Engineer: A tryptophan sits in a run of aromatic residues on our target, a DUF1033 family protein from Rossellomorea. The binder is a nanobody, numbered sequentially along its chain.

The target sequence is MEKRWRVVSTKSDAEPWWFFDGWEKDIMEEWTFKDKHDAIEKYIKDIQSFQEKFPHKKMKKYHSIAFWDKREVAFCEACDDDLQVYHGLILFEDDKPMVIIDDSETAYKIDESMKTNR

The starting nanobody is QVQLVESGGGSVQAGGSLRLSCAASGNISSLDVMGWFRQAPGKEREGVAALDLENGRPYYADSVKGRFTVSLDNAKNTVYLQMNSLKPEDTALYYCAAADLEGPFSFSYGADGAYWGQGTQVTVSA

How do they meet?

Analyst: Every structure and outcome here is a model's prediction, with no binding measured. That tryptophan is the target's W18, contacted by binder V33, A50, Y59, F105 and F107. The binder's CDR3 loop also runs along the target's F19 and F20, and the target's lysines K58, K60 and K61 lie nearby.

Engineer: The first trial is P104->D in CDR3. Do the predictions make it worth synthesizing for tighter binding?

Analyst: Likely yes; it is predicted to bind better and becomes the incumbent. The proline only grazes target K61, and the aspartate brushes K61 and H63. Hydrogen bonds appear elsewhere, from binder L101's backbone to target K61 and from binder S108 to target F20's backbone. Removing proline's constraint may let the loop settle.

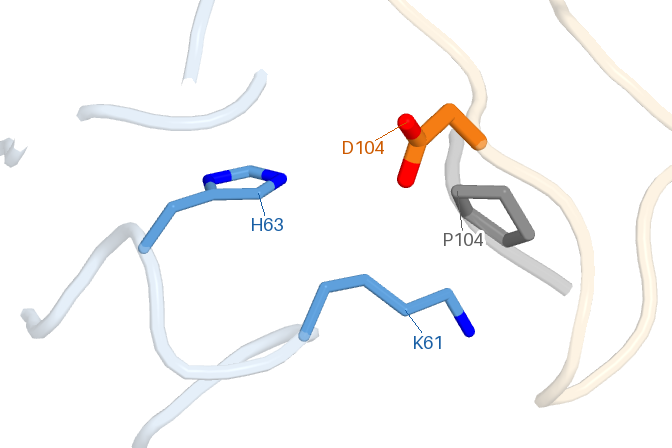
P104->D near target K61 and H63, with the old side chain gray, the new one orange and target residues blue. Throughout, dashed lines are the polar contacts of just the one model drawn; only those that persist from model to model count as bonds in the text.

Engineer: Is binding impaired by F105->Y?

Analyst: No, it is predicted to be preserved, and the incumbent stays. Either ring rests against target W18, and the added hydroxyl finds no evident partner.

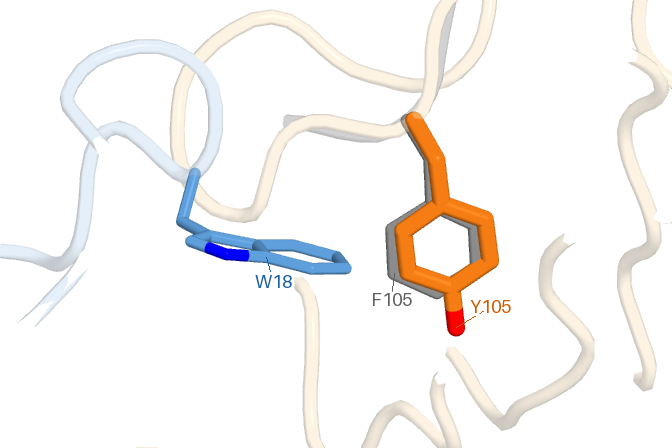
F105->Y beside target W18.

Engineer: Are Y59->W, F107->L, S108->A and Y109->I together likely to make it stickier?

Analyst: No, it is predicted to be far less sticky, with no dependable docking. In the incumbent, Y59 in CDR2 and F107 both contact target W18 and F20, S108 hydrogen-bonds to the backbone of F19 and F20, and Y109 lies against F19, F92, K96 and P97. The replacements disturb this whole patch, so none can be singled out.

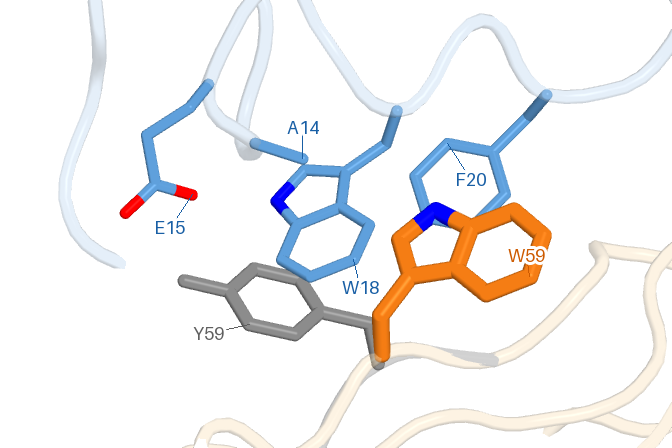
Y59->W, laid onto the earlier pose, with target A14, E15, W18 and F20.

Engineer: Would you synthesize D32->Y with E102->D, G103->Y and D104->S?

Analyst: No, it is predicted to bind worse. In CDR1, D32's salt bridge with target K60 gives way to simple ring contact. The backbone hydrogen bond to target K61 passes from binder position 103 to 102, while S104 only skims that lysine. Losing acidic groups beside lysines could contribute.

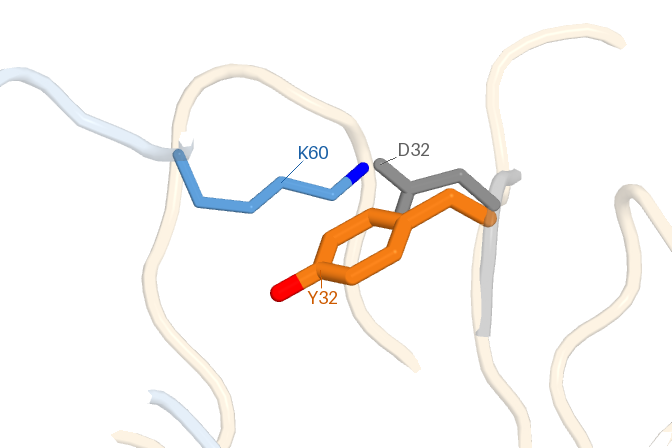
D32->Y beside target K60.

Engineer: Do E54->H, F107->H, S108->L and Y109->R impair binding?

Analyst: Yes, severely in the prediction, which cannot place the binder reliably. The set removes the acid that pairs with target K58, puts more polar groups where F107 and Y109 meet target aromatics, and deletes S108's hydroxyl. Their separate costs are unknown.

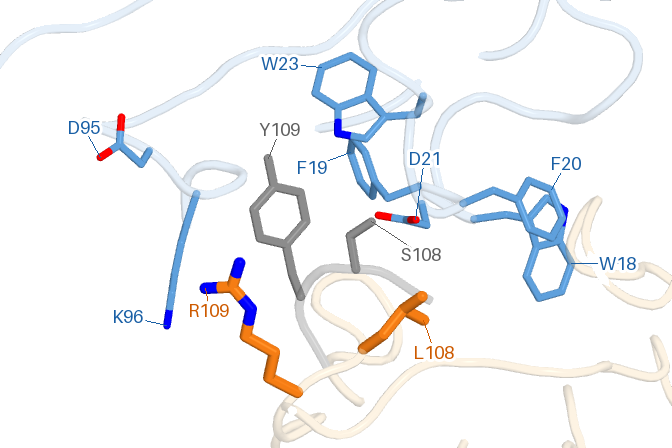
S108->L and Y109->R, laid onto the earlier pose, near target W18, F19, F20 and D95.

Engineer: Is F107->V alone likely to be stickier?

Analyst: No, it is expected to be less sticky, and its placement is uncertain. F107 makes a backbone-to-backbone hydrogen bond with target W18 while its ring contacts W18 and F20. Valine is hydrophobic too, but probably cannot cover the same surface.

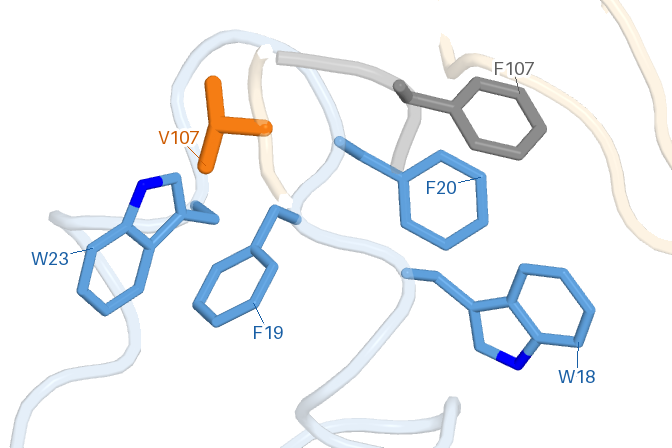
F107->V, laid onto the earlier pose, with target W18, F19, F20 and W23.

Engineer: Is S108->R worth making?

Analyst: Likely yes; predicted binding improves, and it joins D104 in the incumbent. Arginine keeps the main-chain hydrogen bond and contact with target F19. It gives up serine's other bonds to the target backbone but reaches E24 for a salt bridge. That charge pairing plausibly outweighs the losses, which include binder R57's hydrogen bond to target Y86.

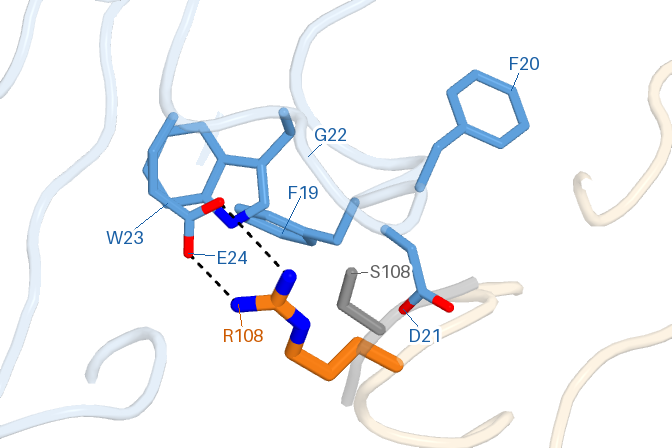
S108->R with target F19, F20, D21 and E24.

Engineer: Does binding suffer with R57->K, D104->Y, F107->H and Y109->K?

Analyst: Yes, it is predicted to be greatly impaired, with no trustworthy arrangement. In the incumbent, R57 and Y109 hydrogen-bond to the backbones of target D13 and D95 respectively, and D104 rests against target K61. Changing F107 and Y109 again disrupts the aromatic contacts, though any of these replacements could contribute.

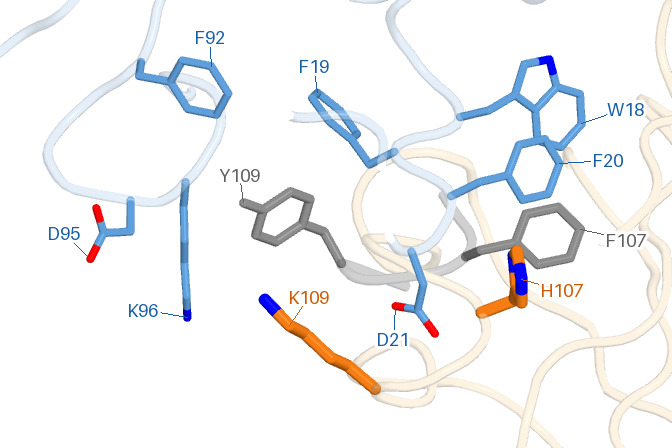
F107->H and Y109->K near target W18, F19, F20 and K96.

Engineer: Should E54->F, R108->N, Y109->M and D112->A make it stickier?

Analyst: No, the modelled variant is less sticky. Salt bridges from binder positions 54, 108 and 112 to target K58, E24 and K61 disappear, although binder D104 gains one with K61. Methionine still meets target F19 and P97 and reaches W23 and F92, but loses the hydrogen bond to D95. Weaker charge pairing is a plausible cause.

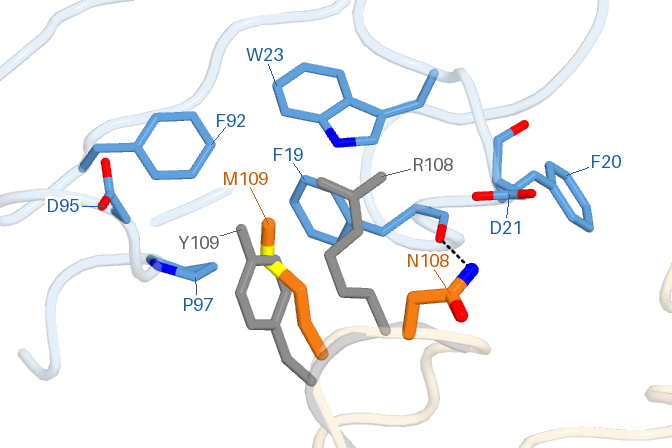
Y109->M and R108->N with target F19, W23, F92 and P97.

Engineer: Is F107->I a candidate for synthesis?

Analyst: No, it is expected to bind far worse, and no convincing complex emerges. Isoleucine is larger than valine, yet neither substitutes for phenylalanine. I infer that target W18 and F20 favor a flat ring over a branched aliphatic side chain.

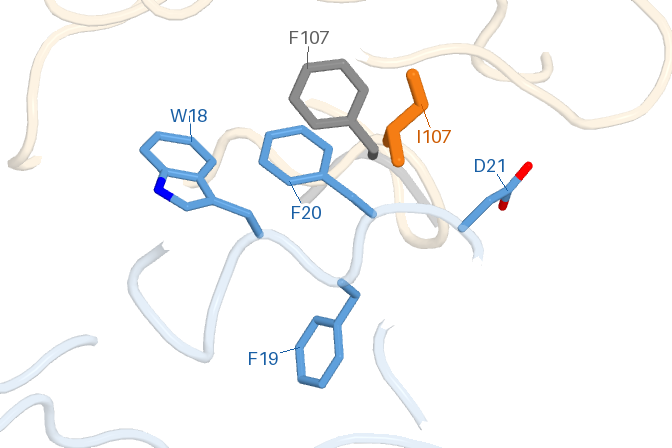
F107->I near target W18, F19 and F20.

Engineer: Is binding impaired by D100->Y, S106->R, R108->P and D112->L?

Analyst: Yes, heavily in the model, with the docking unresolved. In the incumbent, D100's backbone bonds to target K60, S106 skims W17 through F19, and R108 and D112 pair with target E24 and K61. Those charge pairs are removed, and proline lacks the amide hydrogen that position 108 may need to bond with F19. No single cause is isolated.

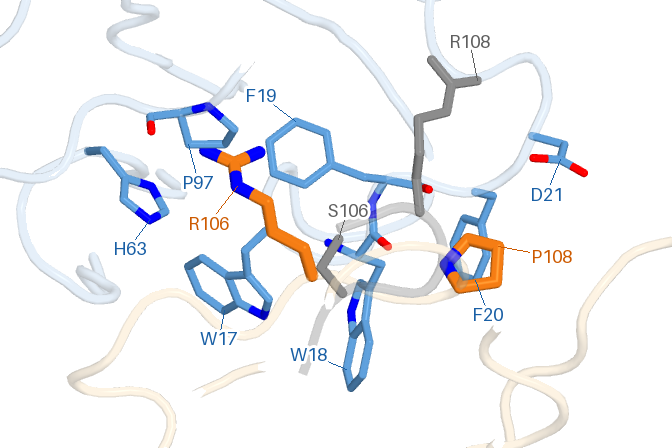
R108->P and S106->R, laid onto the earlier pose, near target W17, W18, F19 and F20.

Engineer: Is G103->Y by itself likely to be stickier?

Analyst: No, it is predicted to be much less sticky. Glycine's backbone hydrogen-bonds to target K60 in the incumbent, whereas tyrosine makes only glancing contact. Binder E46 also ends up near target D21, a like charge. The loop may need glycine's compactness or flexibility, though the earlier combination containing this replacement suffers less, so context matters.

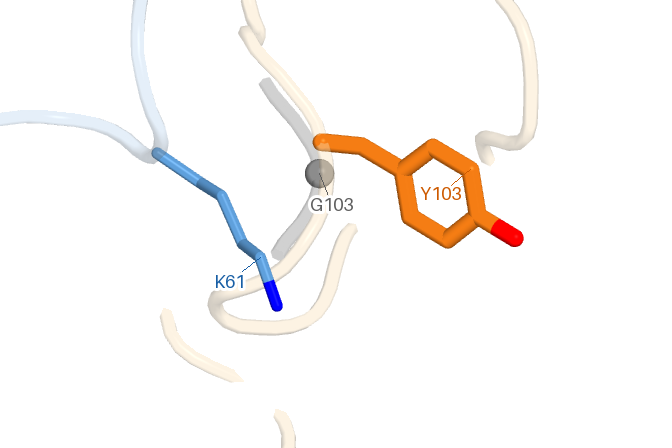
G103->Y beside target K61.

Engineer: Is D52->I with R57->T, F105->D and F107->L worth synthesizing?

Analyst: No, it is predicted to bind far worse, and the model finds no credible fit. Removing D52 could relieve repulsion from target E15. However, the set also replaces R57, which bonds to target D13's backbone, and strips away the F105 and F107 rings that meet target W18. Any benefit at position 52 is hidden.

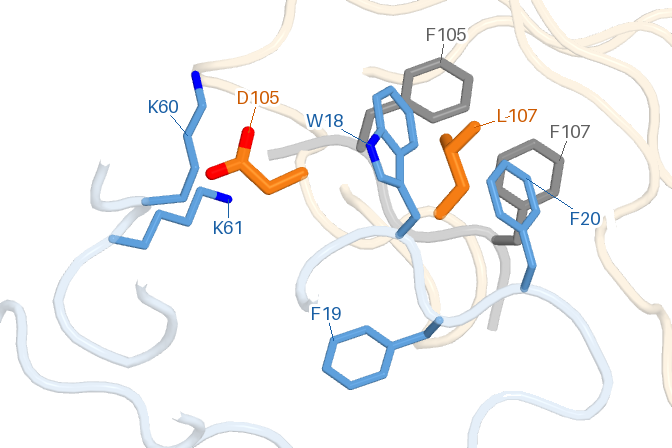
F105->D and F107->L with target W18, F19, F20 and K60.

Engineer: Does F105->Y impair binding now that the incumbent carries R108?

Analyst: Yes, this time it is predicted to. The binder shifts, and tyrosine leaves target W18 to brush W17. Binder F107 loses its backbone bond to W18, and binder D32 and E54 lose salt bridges to target K60 and K58; new contacts elsewhere apparently don't compensate. The contacts don't explain why R108 changes the tolerance, but a neutral replacement need not stay neutral.

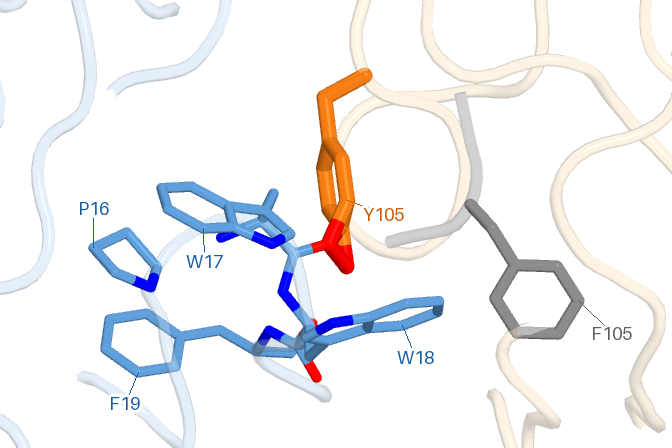
F105->Y, with the old binder laid onto the new pose, near target P16, W17, W18 and F19.

Engineer: Is R108->W likely to add stickiness?

Analyst: No, it is expected to be far less sticky, without a reliable binding position. Tryptophan might seem suited to target F19, but it cannot replace arginine's salt bridge to E24. Serine is tolerated without that bridge, so the rigid bulk probably matters too.

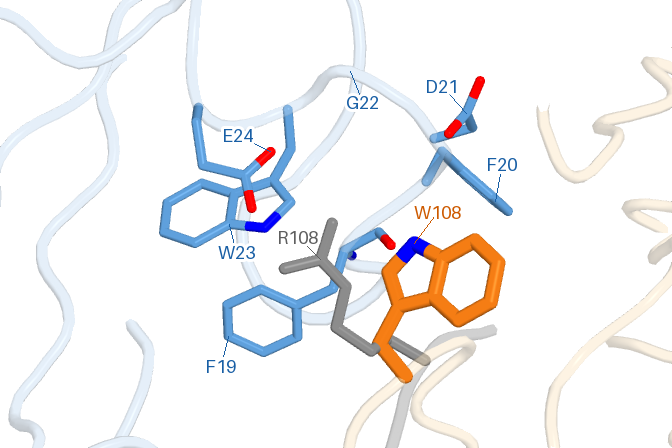
R108->W with target F19, D21, W23 and E24.

Engineer: Would you make D100->Y alone?

Analyst: No, its predicted binding is weaker. Aspartate's backbone hydrogen bond to target K60 is lost, and tyrosine keeps no consistent contact with the target. Because the lost bond involves the backbone, the side chain may act by shaping CDR3.

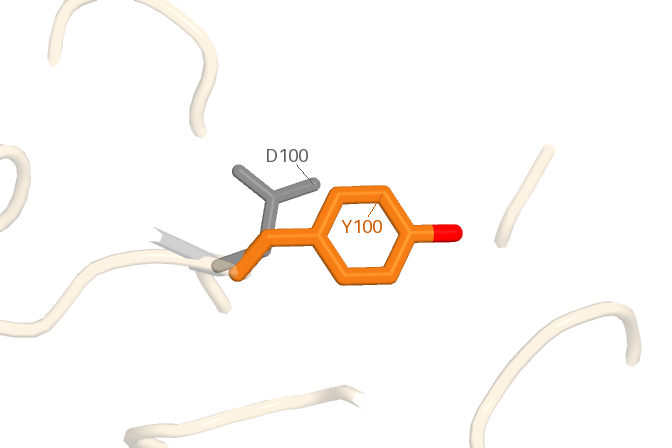
D100->Y, with the old binder laid onto the new pose and no target residue close enough to draw.

Engineer: Is binding impaired by I28->V, L101->P, E102->D and D104->T?

Analyst: Not at all; it is predicted to be enhanced, and all four enter the incumbent. Threonine rests against target K60 as well as K61, which aspartate already contacted, and binder D112 fits closer against K61. P101 and D102 only graze those lysines, and position 28 stays clear of the target. A snugger, stiffer loop is plausible, but no replacement earns individual credit.

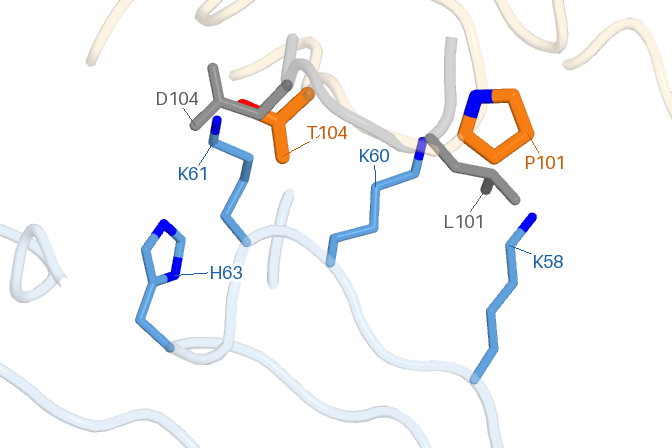
D104->T and L101->P near target K58, K60, K61 and H63.

Engineer: Are Y59->F, R108->I, Y109->R and D112->S likely to make it stickier?

Analyst: No, it is predicted to be less sticky. F59 still contacts target W18 and F20, and R109 retains F19, P97 and the bond to D95's backbone. I108 keeps the backbone bond to target F19 but loses arginine's salt bridges, now to both D21 and E24, while S112 loses the bridge to K61. Those losses may outweigh binder R57's new contacts with target E15 and Y86.

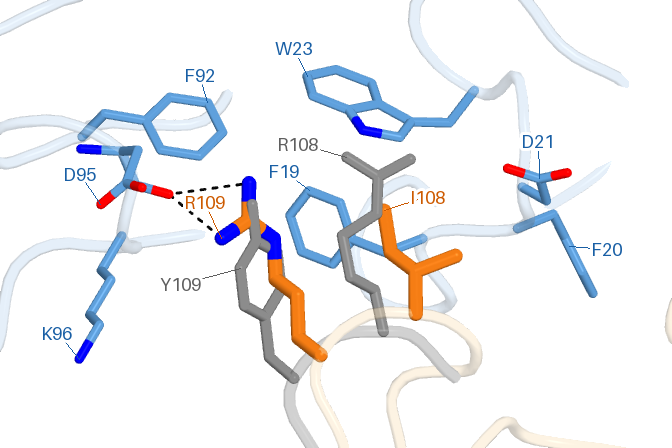
Y109->R and R108->I with target F19, D21, D95 and K96.

Engineer: Which design is best overall?

Analyst: The one carrying I28->V, L101->P, E102->D, P104->T by way of aspartate, and S108->R. It is predicted to bind far better than the start, with a confidently modelled interface.

Its sequence is QVQLVESGGGSVQAGGSLRLSCAASGNVSSLDVMGWFRQAPGKEREGVAALDLENGRPYYADSVKGRFTVSLDNAKNTVYLQMNSLKPEDTALYYCAAADPDGTFSFRYGADGAYWGQGTQVTVSA

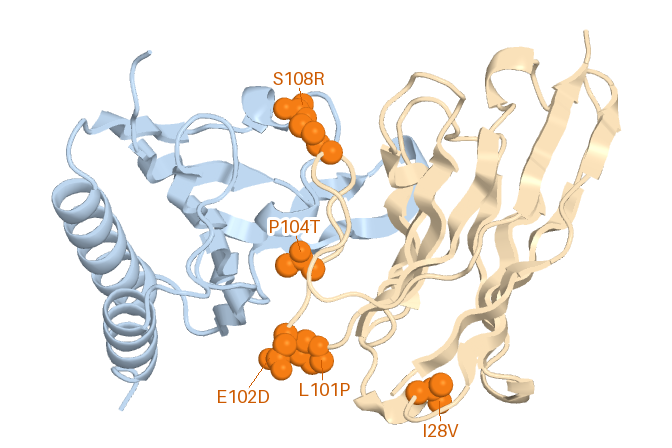
The whole final complex, with the target pale blue, the binder pale orange and side chains that differ from the start as orange spheres.

Engineer: What does this target want from a binder?

Analyst: The predictions favor aromatic cover for target W18, F19 and F20, supplied by binder Y59, F105, F107 and Y109. Phenylalanine at 107 has the clearest support, and it is also the safer choice at 105. Binder positions 107 and 108 hold backbone hydrogen bonds to target W18 and F19.

Around that core, they favor complementary charge: binder R108 toward target D21 and E24, R57 toward D13, and the acids D32, E54 and D112 toward the target's K58, K60 and K61. Those acids, like R57, Y59 and Y109, are changed only in combinations, so their individual importance is less certain. Beside the lysines, the favored loop keeps D100 and G103 and carries P101, D102 and T104 as a set.

The predictions argue against branched aliphatics at 107, tryptophan at 108, tyrosine at 100 or 103, and changes that remove several salt bridges or aromatic contacts at once.